Reshaping a minibinder against a STAS domain

The target is a STAS domain-containing protein from Bacteroidales: MDNQFTVQQDGNMLSIVLGEQLTTNNAPALMEELNQYKGKGIEKVVFDATKLAYIASSGIRTIIFAKQKLGGNPVIEFVNCGADIRSVFEMTGLQNYISFVSK

The starting design is a minibinder of 84 residues: SRYEEYIRITREFIRMFERFERRIERRVRSRRRRERVRYLRRLAIRLMRQILRNARERGMSPEELRVDHENYMEIIRIVFEEVL

Predicted starting complex, target first:
Amino acid sequence: MDNQFTVQQDGNMLSIVLGEQLTTNNAPALMEELNQYKGKGIEKVVFDATKLAYIASSGIRTIIFAKQKLGGNPVIEFVNCGADIRSVFEMTGLQNYISFVSK
Amino acid sequence: SRYEEYIRITREFIRMFERFERRIERRVRSRRRRERVRYLRRLAIRLMRQILRNARERGMSPEELRVDHENYMEIIRIVFEEVL
Repeated sequence: MDNQFTVQQDGNMLSIVLGEQLTTNNAPALMEELNQYKGKGIEKVVFDATKLAYIASSGIRTIIFAKQKLGGNPVIEFVNCGADIRSVFEMTGLQNYISFVSK
Repeated sequence: SRYEEYIRITREFIRMFERFERRIERRVRSRRRRERVRYLRRLAIRLMRQILRNARERGMSPEELRVDHENYMEIIRIVFEEVL
């Protein structure tokens, strides 16, 4: 399973490209990298979920971290999120705090 | 068996969520927020079934499953308290 991710800042936006899964194996590393962007004026975080097939609860916690801890209450966007992944957000009630975009 | 242990852990989490829901309903004053809590409870039951399925499919240890339930409980608390 592809556990890779990339994080890139573009102005006040973070672009995060996810691999096939976001789990306890890679979510802590993503959290640590996101922590480096605290207080840097991030207004939007874009998760490219095109390849994402599975997200564990630890992965969901990284999204909550981005929303609560980066500062500025950034907009959280998920791009090309599959129905199974979107269902996980809906089952936890997080769909109201995330924008789902198809491209 | 490992599956029986998964079911036991999942039932414990469901009971914990039901106690959380009842405690919160006593504090919630608006009809809109009470309806939201009940809606989240229905979703939580579906979520627990999916978590059990994933645990079996991915071969989670009972400890991994317990941590997963704890994470989901924290997520639900955050969403209910609207701290996002």

The binder's second and third helices face a mostly helical patch of the target. It includes the stretch from Ser57 to Gln68, the loop from Tyr54 to Ala56 that leads into it, and the region from Val88 to Asn96. All structures and binding effects here are computed, and none is a laboratory measurement. Each design is compared with the working design, the best one so far.

The first design puts leucine in place of the binder's Arg58, which rests against the target's Tyr54 from helix 2. This variant is predicted to lose a great deal of affinity. It has no reliable bound arrangement to inspect, but leucine may lack the reach and polar tip that suit this spot.

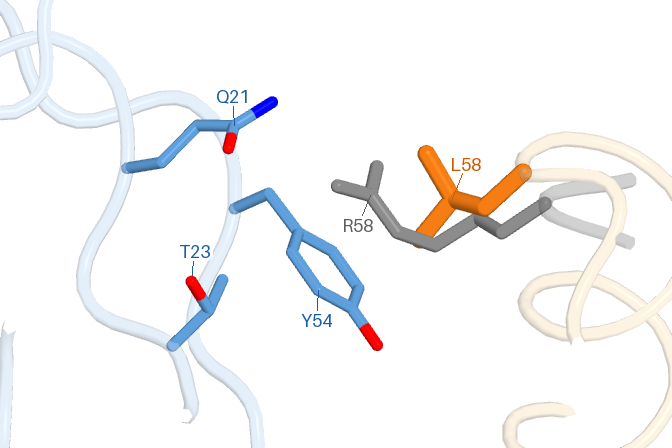
Leucine in place of binder Arg58 near target Gln21, Thr23 and Tyr54, with the old side chain gray, the new one orange and target residues blue. The close-ups each come from a single predicted structure, whose polar contacts are dashed; some don't hold up in repeat predictions, and the text doesn't count them.

Next comes alanine in place of Leu47, a helix 2 residue lying against the target's Met91 and Thr92. This yields a binder expected to grip less firmly. Its position on the target becomes uncertain, perhaps because a methyl group cannot cover the surface that leucine did.

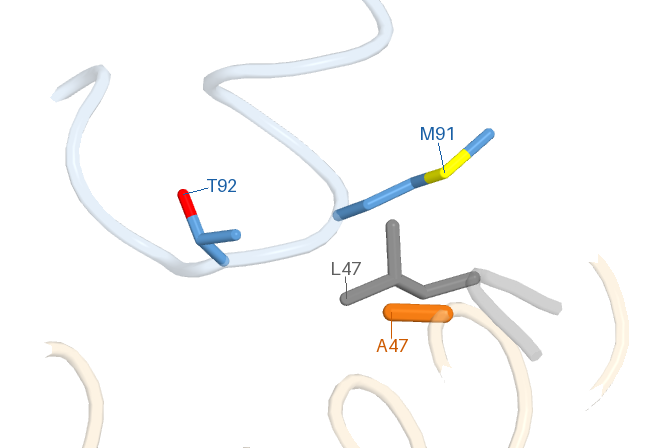
Alanine in place of binder Leu47, with target Met91 and Thr92.

One turn earlier, glycine goes in place of Leu43, which only brushes the target's Glu90 and Met91. The variant is a better binder in the model and becomes the working design. Gly43 still grazes Met91, and the binder's Tyr39 gains a hydrogen bond to the target's Gln95. Glycine usually destabilizes a helix, but shedding a little-used side chain may let this one settle more favorably.

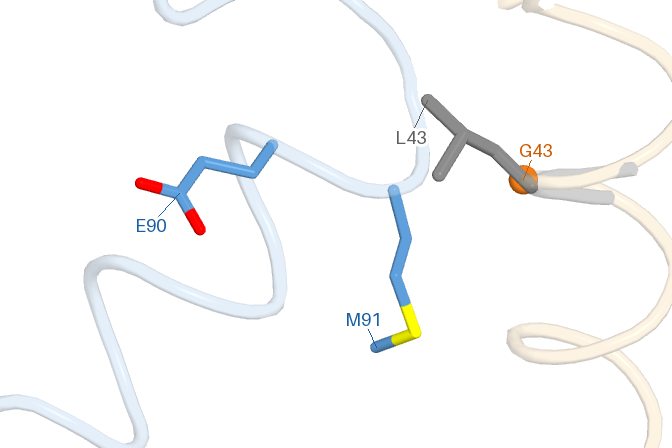
Glycine in place of binder Leu43, with target Glu90 and Met91.

On helix 3, aspartate goes in place of Asn71, which nestles against the target's Ser57 and Arg61 and hydrogen bonds to both. The substitution severely impairs predicted binding. No dependable complex emerges, although an acid beside arginine looks attractive on paper. Asparagine can donate hydrogen bonds as well as accept them, which may matter here.

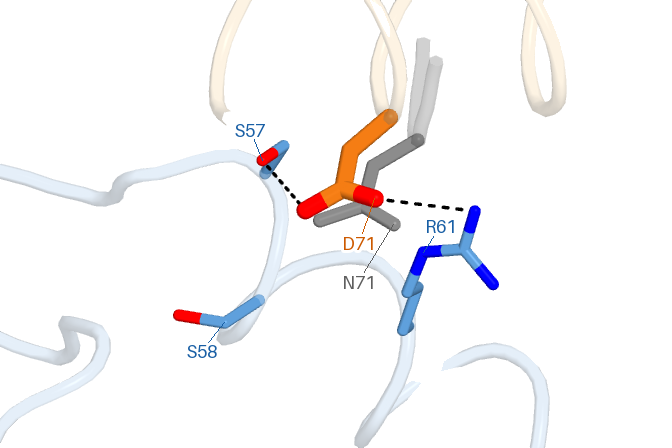
Aspartate in place of binder Asn71, with target Ser57, Ser58 and Arg61.

With phenylalanine in place of Ile78, a helix 3 residue touching the target's Ile64, computed binding stays about level. The ring keeps Ile64 and also reaches the target's Lys67, Gln68, Leu94 and Tyr97. There is evidently room, but wider contact brings no clear benefit, and Ile78 stays.

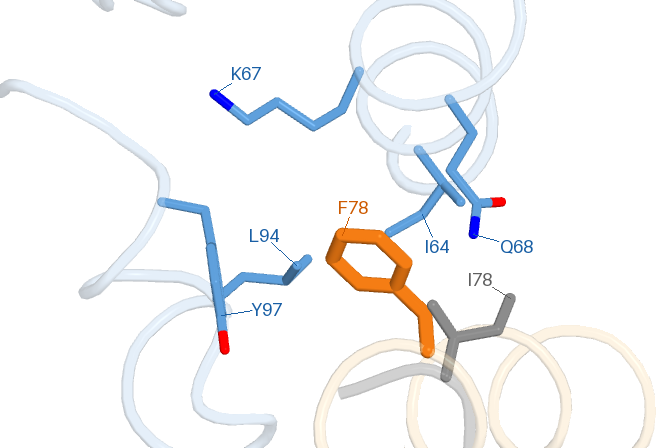
Phenylalanine in place of binder Ile78, with target Ile64, Lys67, Gln68, Leu94 and Tyr97.

Back on helix 2, asparagine goes in place of Leu40, which skims the target's Thr92 and Gly93. This variant's predicted affinity falls sharply. Asn40 makes no lasting contact with the target, the Tyr39 bond to Gln95 disappears, and the binder's Gln50 leaves the target's Met91. Such scattered losses suggest that leucine helps hold the helix in position.

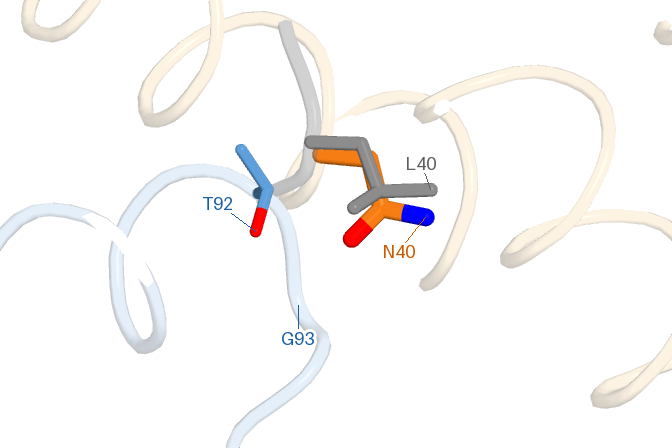
Asparagine in place of binder Leu40, with target Thr92 and Gly93.

Methionine in place of Arg46, which leans on the target's Met91 from helix 2, yields a binder modelled to hold on about as firmly. Met46 keeps that contact, so a long side chain seems sufficient, charged or not. The working design retains arginine.

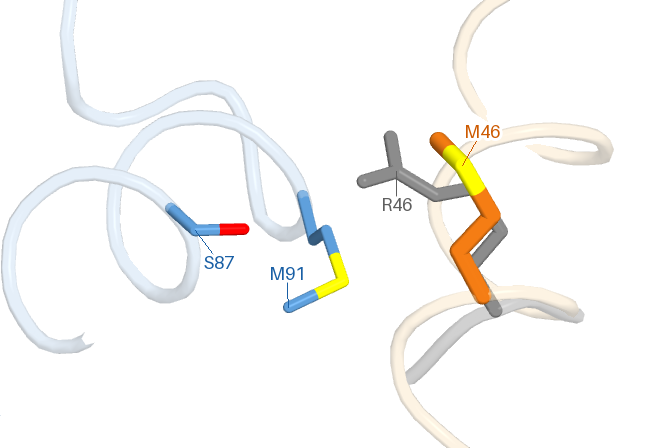
Methionine in place of binder Arg46, with target Ser87 and Met91.

The next design has asparagine in place of Asp68, a helix 3 residue that hydrogen bonds to the side chain and backbone of the target's Ser57. It is predicted to be a worse binder. Asn68 keeps those bonds and adds another through its own backbone, so the contacts do not explain the decline. Possibly a negative charge suits the start of this target helix, where backbone NH groups tend to be exposed.

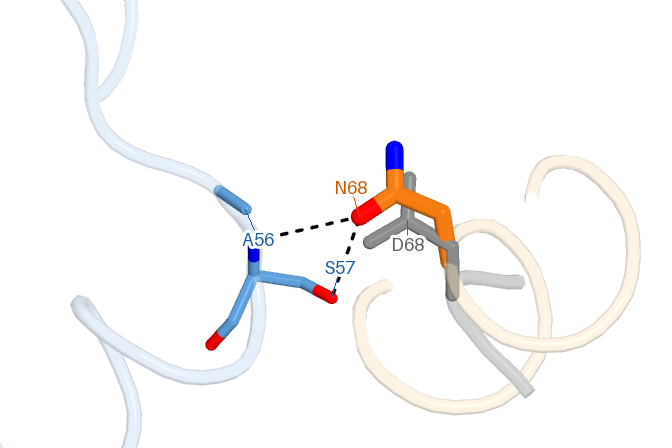
Asparagine in place of binder Asp68, with target Ala56 and Ser57.

A turn further along, asparagine goes in place of Tyr72, whose ring sits against the target's Ser57, Ile60 and Thr92. The change badly damages computed binding. Asn72 only grazes Ser57, and the binder loses its links from Tyr39 to Gln95, from Gln50 to Met91 and from the Asp68 side chain to the Ser57 side chain. New contacts elsewhere, including a hydrogen bond from the binder's Asn54 to the target's Tyr54, do not compensate. The ring probably fills a space that steadies the whole interface.

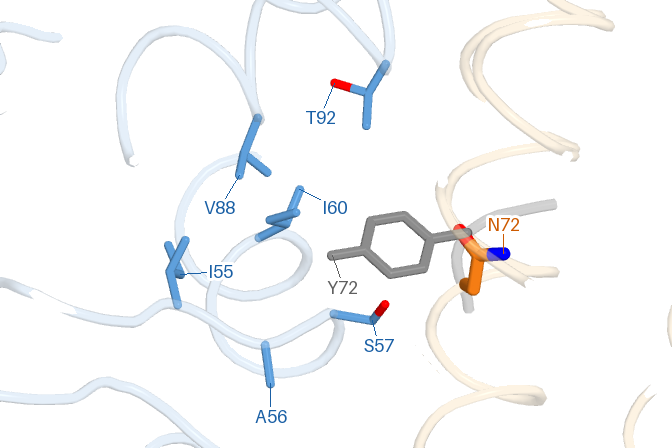
Asparagine in place of binder Tyr72, with target Ser57, Ile60, Val88 and Thr92.

Given isoleucine in place of Leu40, the residue lightly touching the target's Thr92 and Gly93, predicted binding is essentially unchanged, and leucine stays. Like asparagine, isoleucine has no persistent contact with the target. Their different outcomes suggest that hydrophobic character matters here, perhaps for packing within the binder.

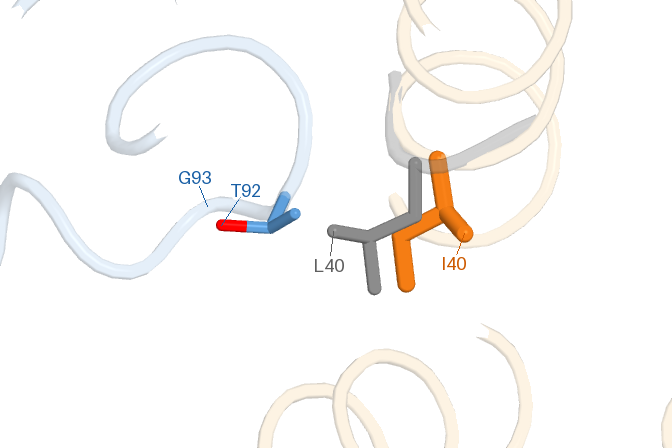
Isoleucine in place of binder Leu40, with target Thr92 and Gly93.

Another design puts phenylalanine in place of Asn71, the hydrogen-bonding partner of the target's Ser57 and Arg61. This variant is expected to lose much of its affinity. The model cannot place it with any certainty. Taken with the aspartate result, this suggests a need for a compact, neutral, polar side chain.

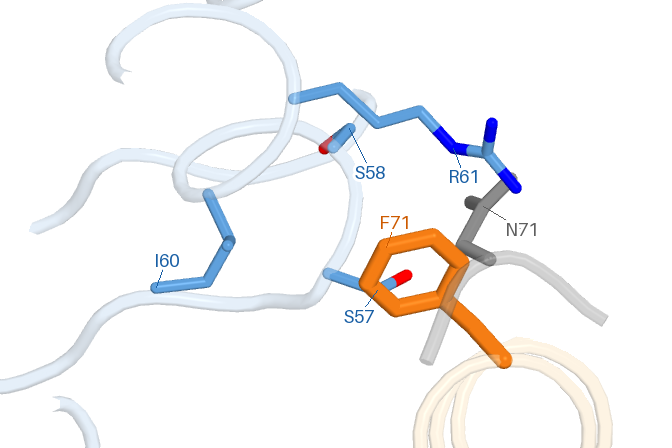
Phenylalanine in place of binder Asn71, with target Ser57, Ser58, Ile60 and Arg61.

Then aspartate goes in place of Arg58, which in the working design both touches the target's Tyr54 and hydrogen bonds to its Gln21. The result is a far looser predicted grip. Again, no trustworthy bound structure emerges. Neither leucine nor aspartate offers arginine's length or its flat, hydrogen-donating tip, which may explain both losses.

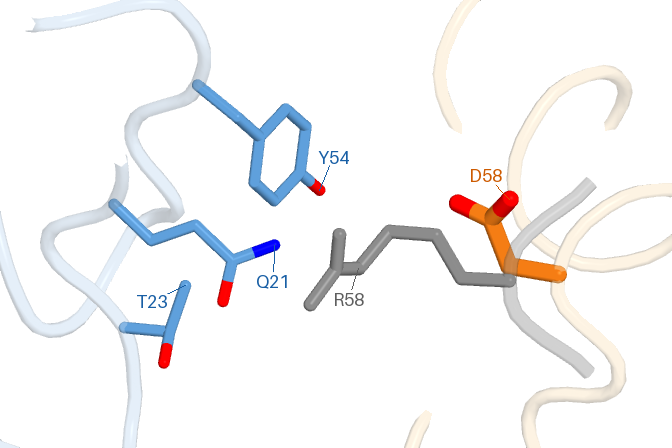
Aspartate in place of binder Arg58, with target Gln21, Thr23 and Tyr54.

Near the end of helix 3, aspartate goes in place of Glu82, which hydrogen bonds to the target's Gln68 and lies against its Tyr97. The variant is modelled as about an equally good binder and is not carried forward. The shorter acid stays against Tyr97 and hydrogen bonds to it instead of Gln68, apparently an even trade.

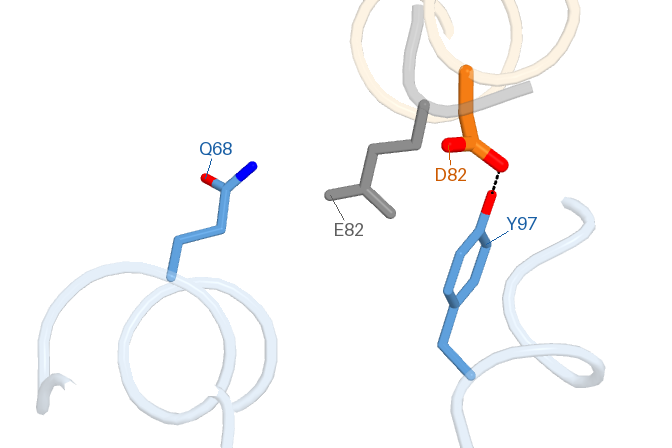
Aspartate in place of binder Glu82, with target Gln68 and Tyr97.

Alanine in place of Glu82 alters the same partner of Gln68 and Tyr97. It improves predicted binding and joins Gly43 in the working design. Ala82 makes only glancing contact with Tyr97, so added contact is not the cause. Either acid may pay more to shed water than its hydrogen bond returns, and alanine also favors a helix.

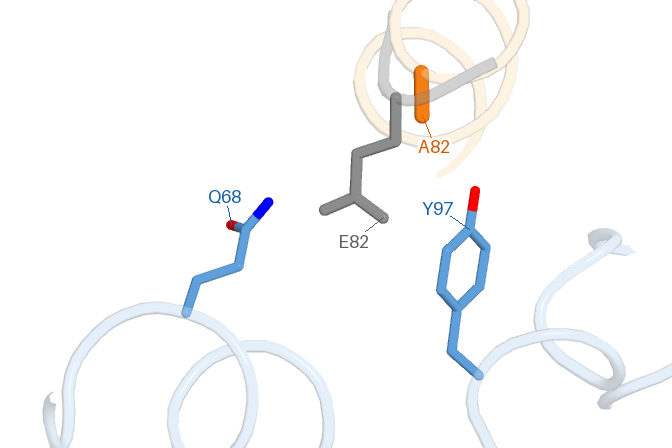
Alanine in place of binder Glu82, with target Gln68 and Tyr97.

The updated working design now receives asparagine in place of Tyr72, still lodged against the target's Ser57, Ile60 and Thr92. Computed binding drops steeply. Asn72 again hardly meets Ser57, and despite some new contacts nearby, the binder's Gln50 leaves Met91, Asn71 loses its bond to Ser57, and Ile75 leaves Leu94. The ring appears to matter on both backgrounds.

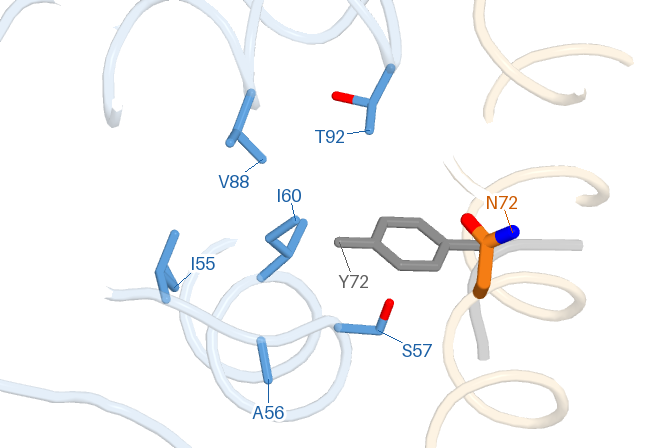
Asparagine in place of binder Tyr72, with target Ser57, Ile60, Val88 and Thr92.

On helix 2, arginine goes in place of Gln50, which rests on the target's Met91. This variant loses affinity in the prediction. Yet Arg50 forms a salt bridge with the target's Asp84, hydrogen bonds to that residue's backbone and to Ser87, and touches Val88 and Met91. These contacts leave the loss unexplained, a reminder that a salt bridge is no guarantee.

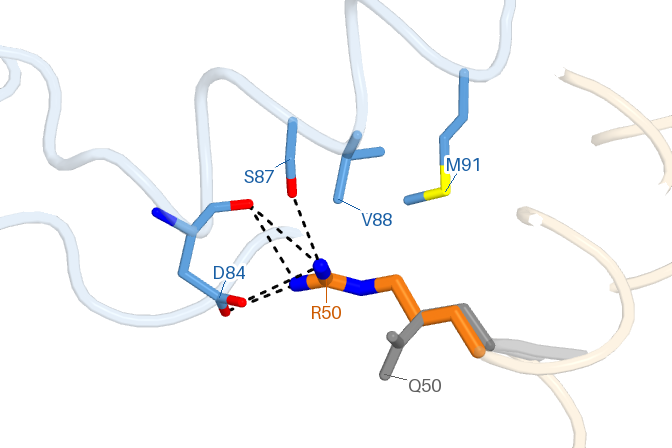
Arginine in place of binder Gln50, with target Asp84, Ser87, Val88 and Met91.

Arginine in place of Leu47, the neighbor of the target's Met91 and Thr92, yields a binder predicted to grip far more firmly, and it becomes the working design. Arg47 runs along the target's Val88 and Met91 and hydrogen bonds to the backbone of Ile55. The binder's Asn54 and Arg58 pick up contacts with Tyr54 and Gln21, respectively, and its Asp68 adds a backbone bond to Ser57. Meanwhile, Gln50 leaves Met91, Tyr72 leaves Ile60, and Asn71 gives up its bond to Ser57. Reach probably explains the gain: alanine offers too little, leucine covers the hydrophobic surface, and arginine does so while also anchoring to the loop beyond.

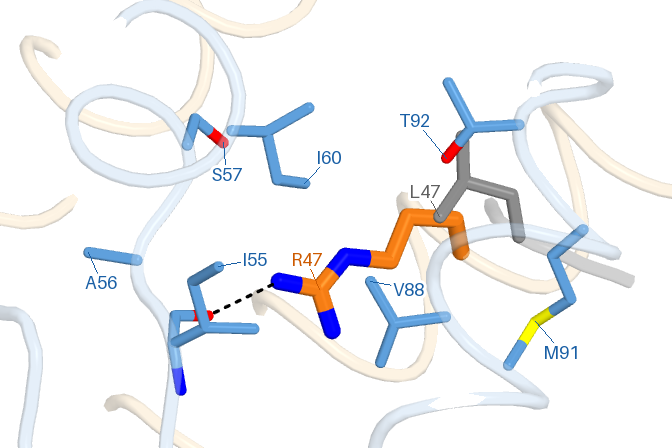
Arginine in place of binder Leu47, with target Ile55, Val88, Met91 and Thr92.

The best design overall carries Gly43, Arg47 and Ala82, and its predicted binding is far better than the start's, with a confidently modelled interface: SRYEEYIRITREFIRMFERFERRIERRVRSRRRRERVRYLRRGAIRRMRQILRNARERGMSPEELRVDHENYMEIIRIVFEAVL

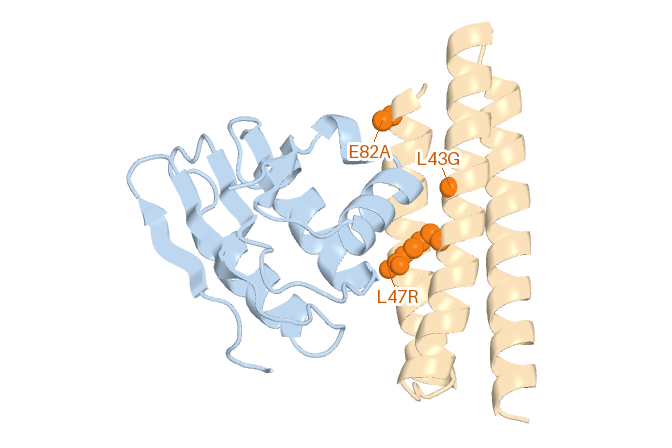
The final complex, with the target pale blue, the binder pale orange and side chains that differ from the start as orange spheres.

On the binder's second helix, the predictions favor arginine at 47, spanning the target's Val88 and Met91 to reach the Ile55 backbone, and arginine at 58, meeting Tyr54 and Gln21. On the third, they favor aspartate at 68, a neutral amide at 71 and an aromatic ring at 72, all gathered around the target's Ser57. The binder's Ile75 and Val79 add hydrophobic contact with the target's Ile60, Ile64 and Leu94, though neither was varied.

Toward the edges, the predictions favor small residues at binder positions 43 and 82 and a hydrophobic one at 40, while tolerating methionine at 46 and phenylalanine at 78. They argue against shortening 47, 58 or 72, neutralizing 68, putting an acid or a ring at 71, or placing arginine at 50. Extra contacts alone are a poor guide to what this target is expected to prefer.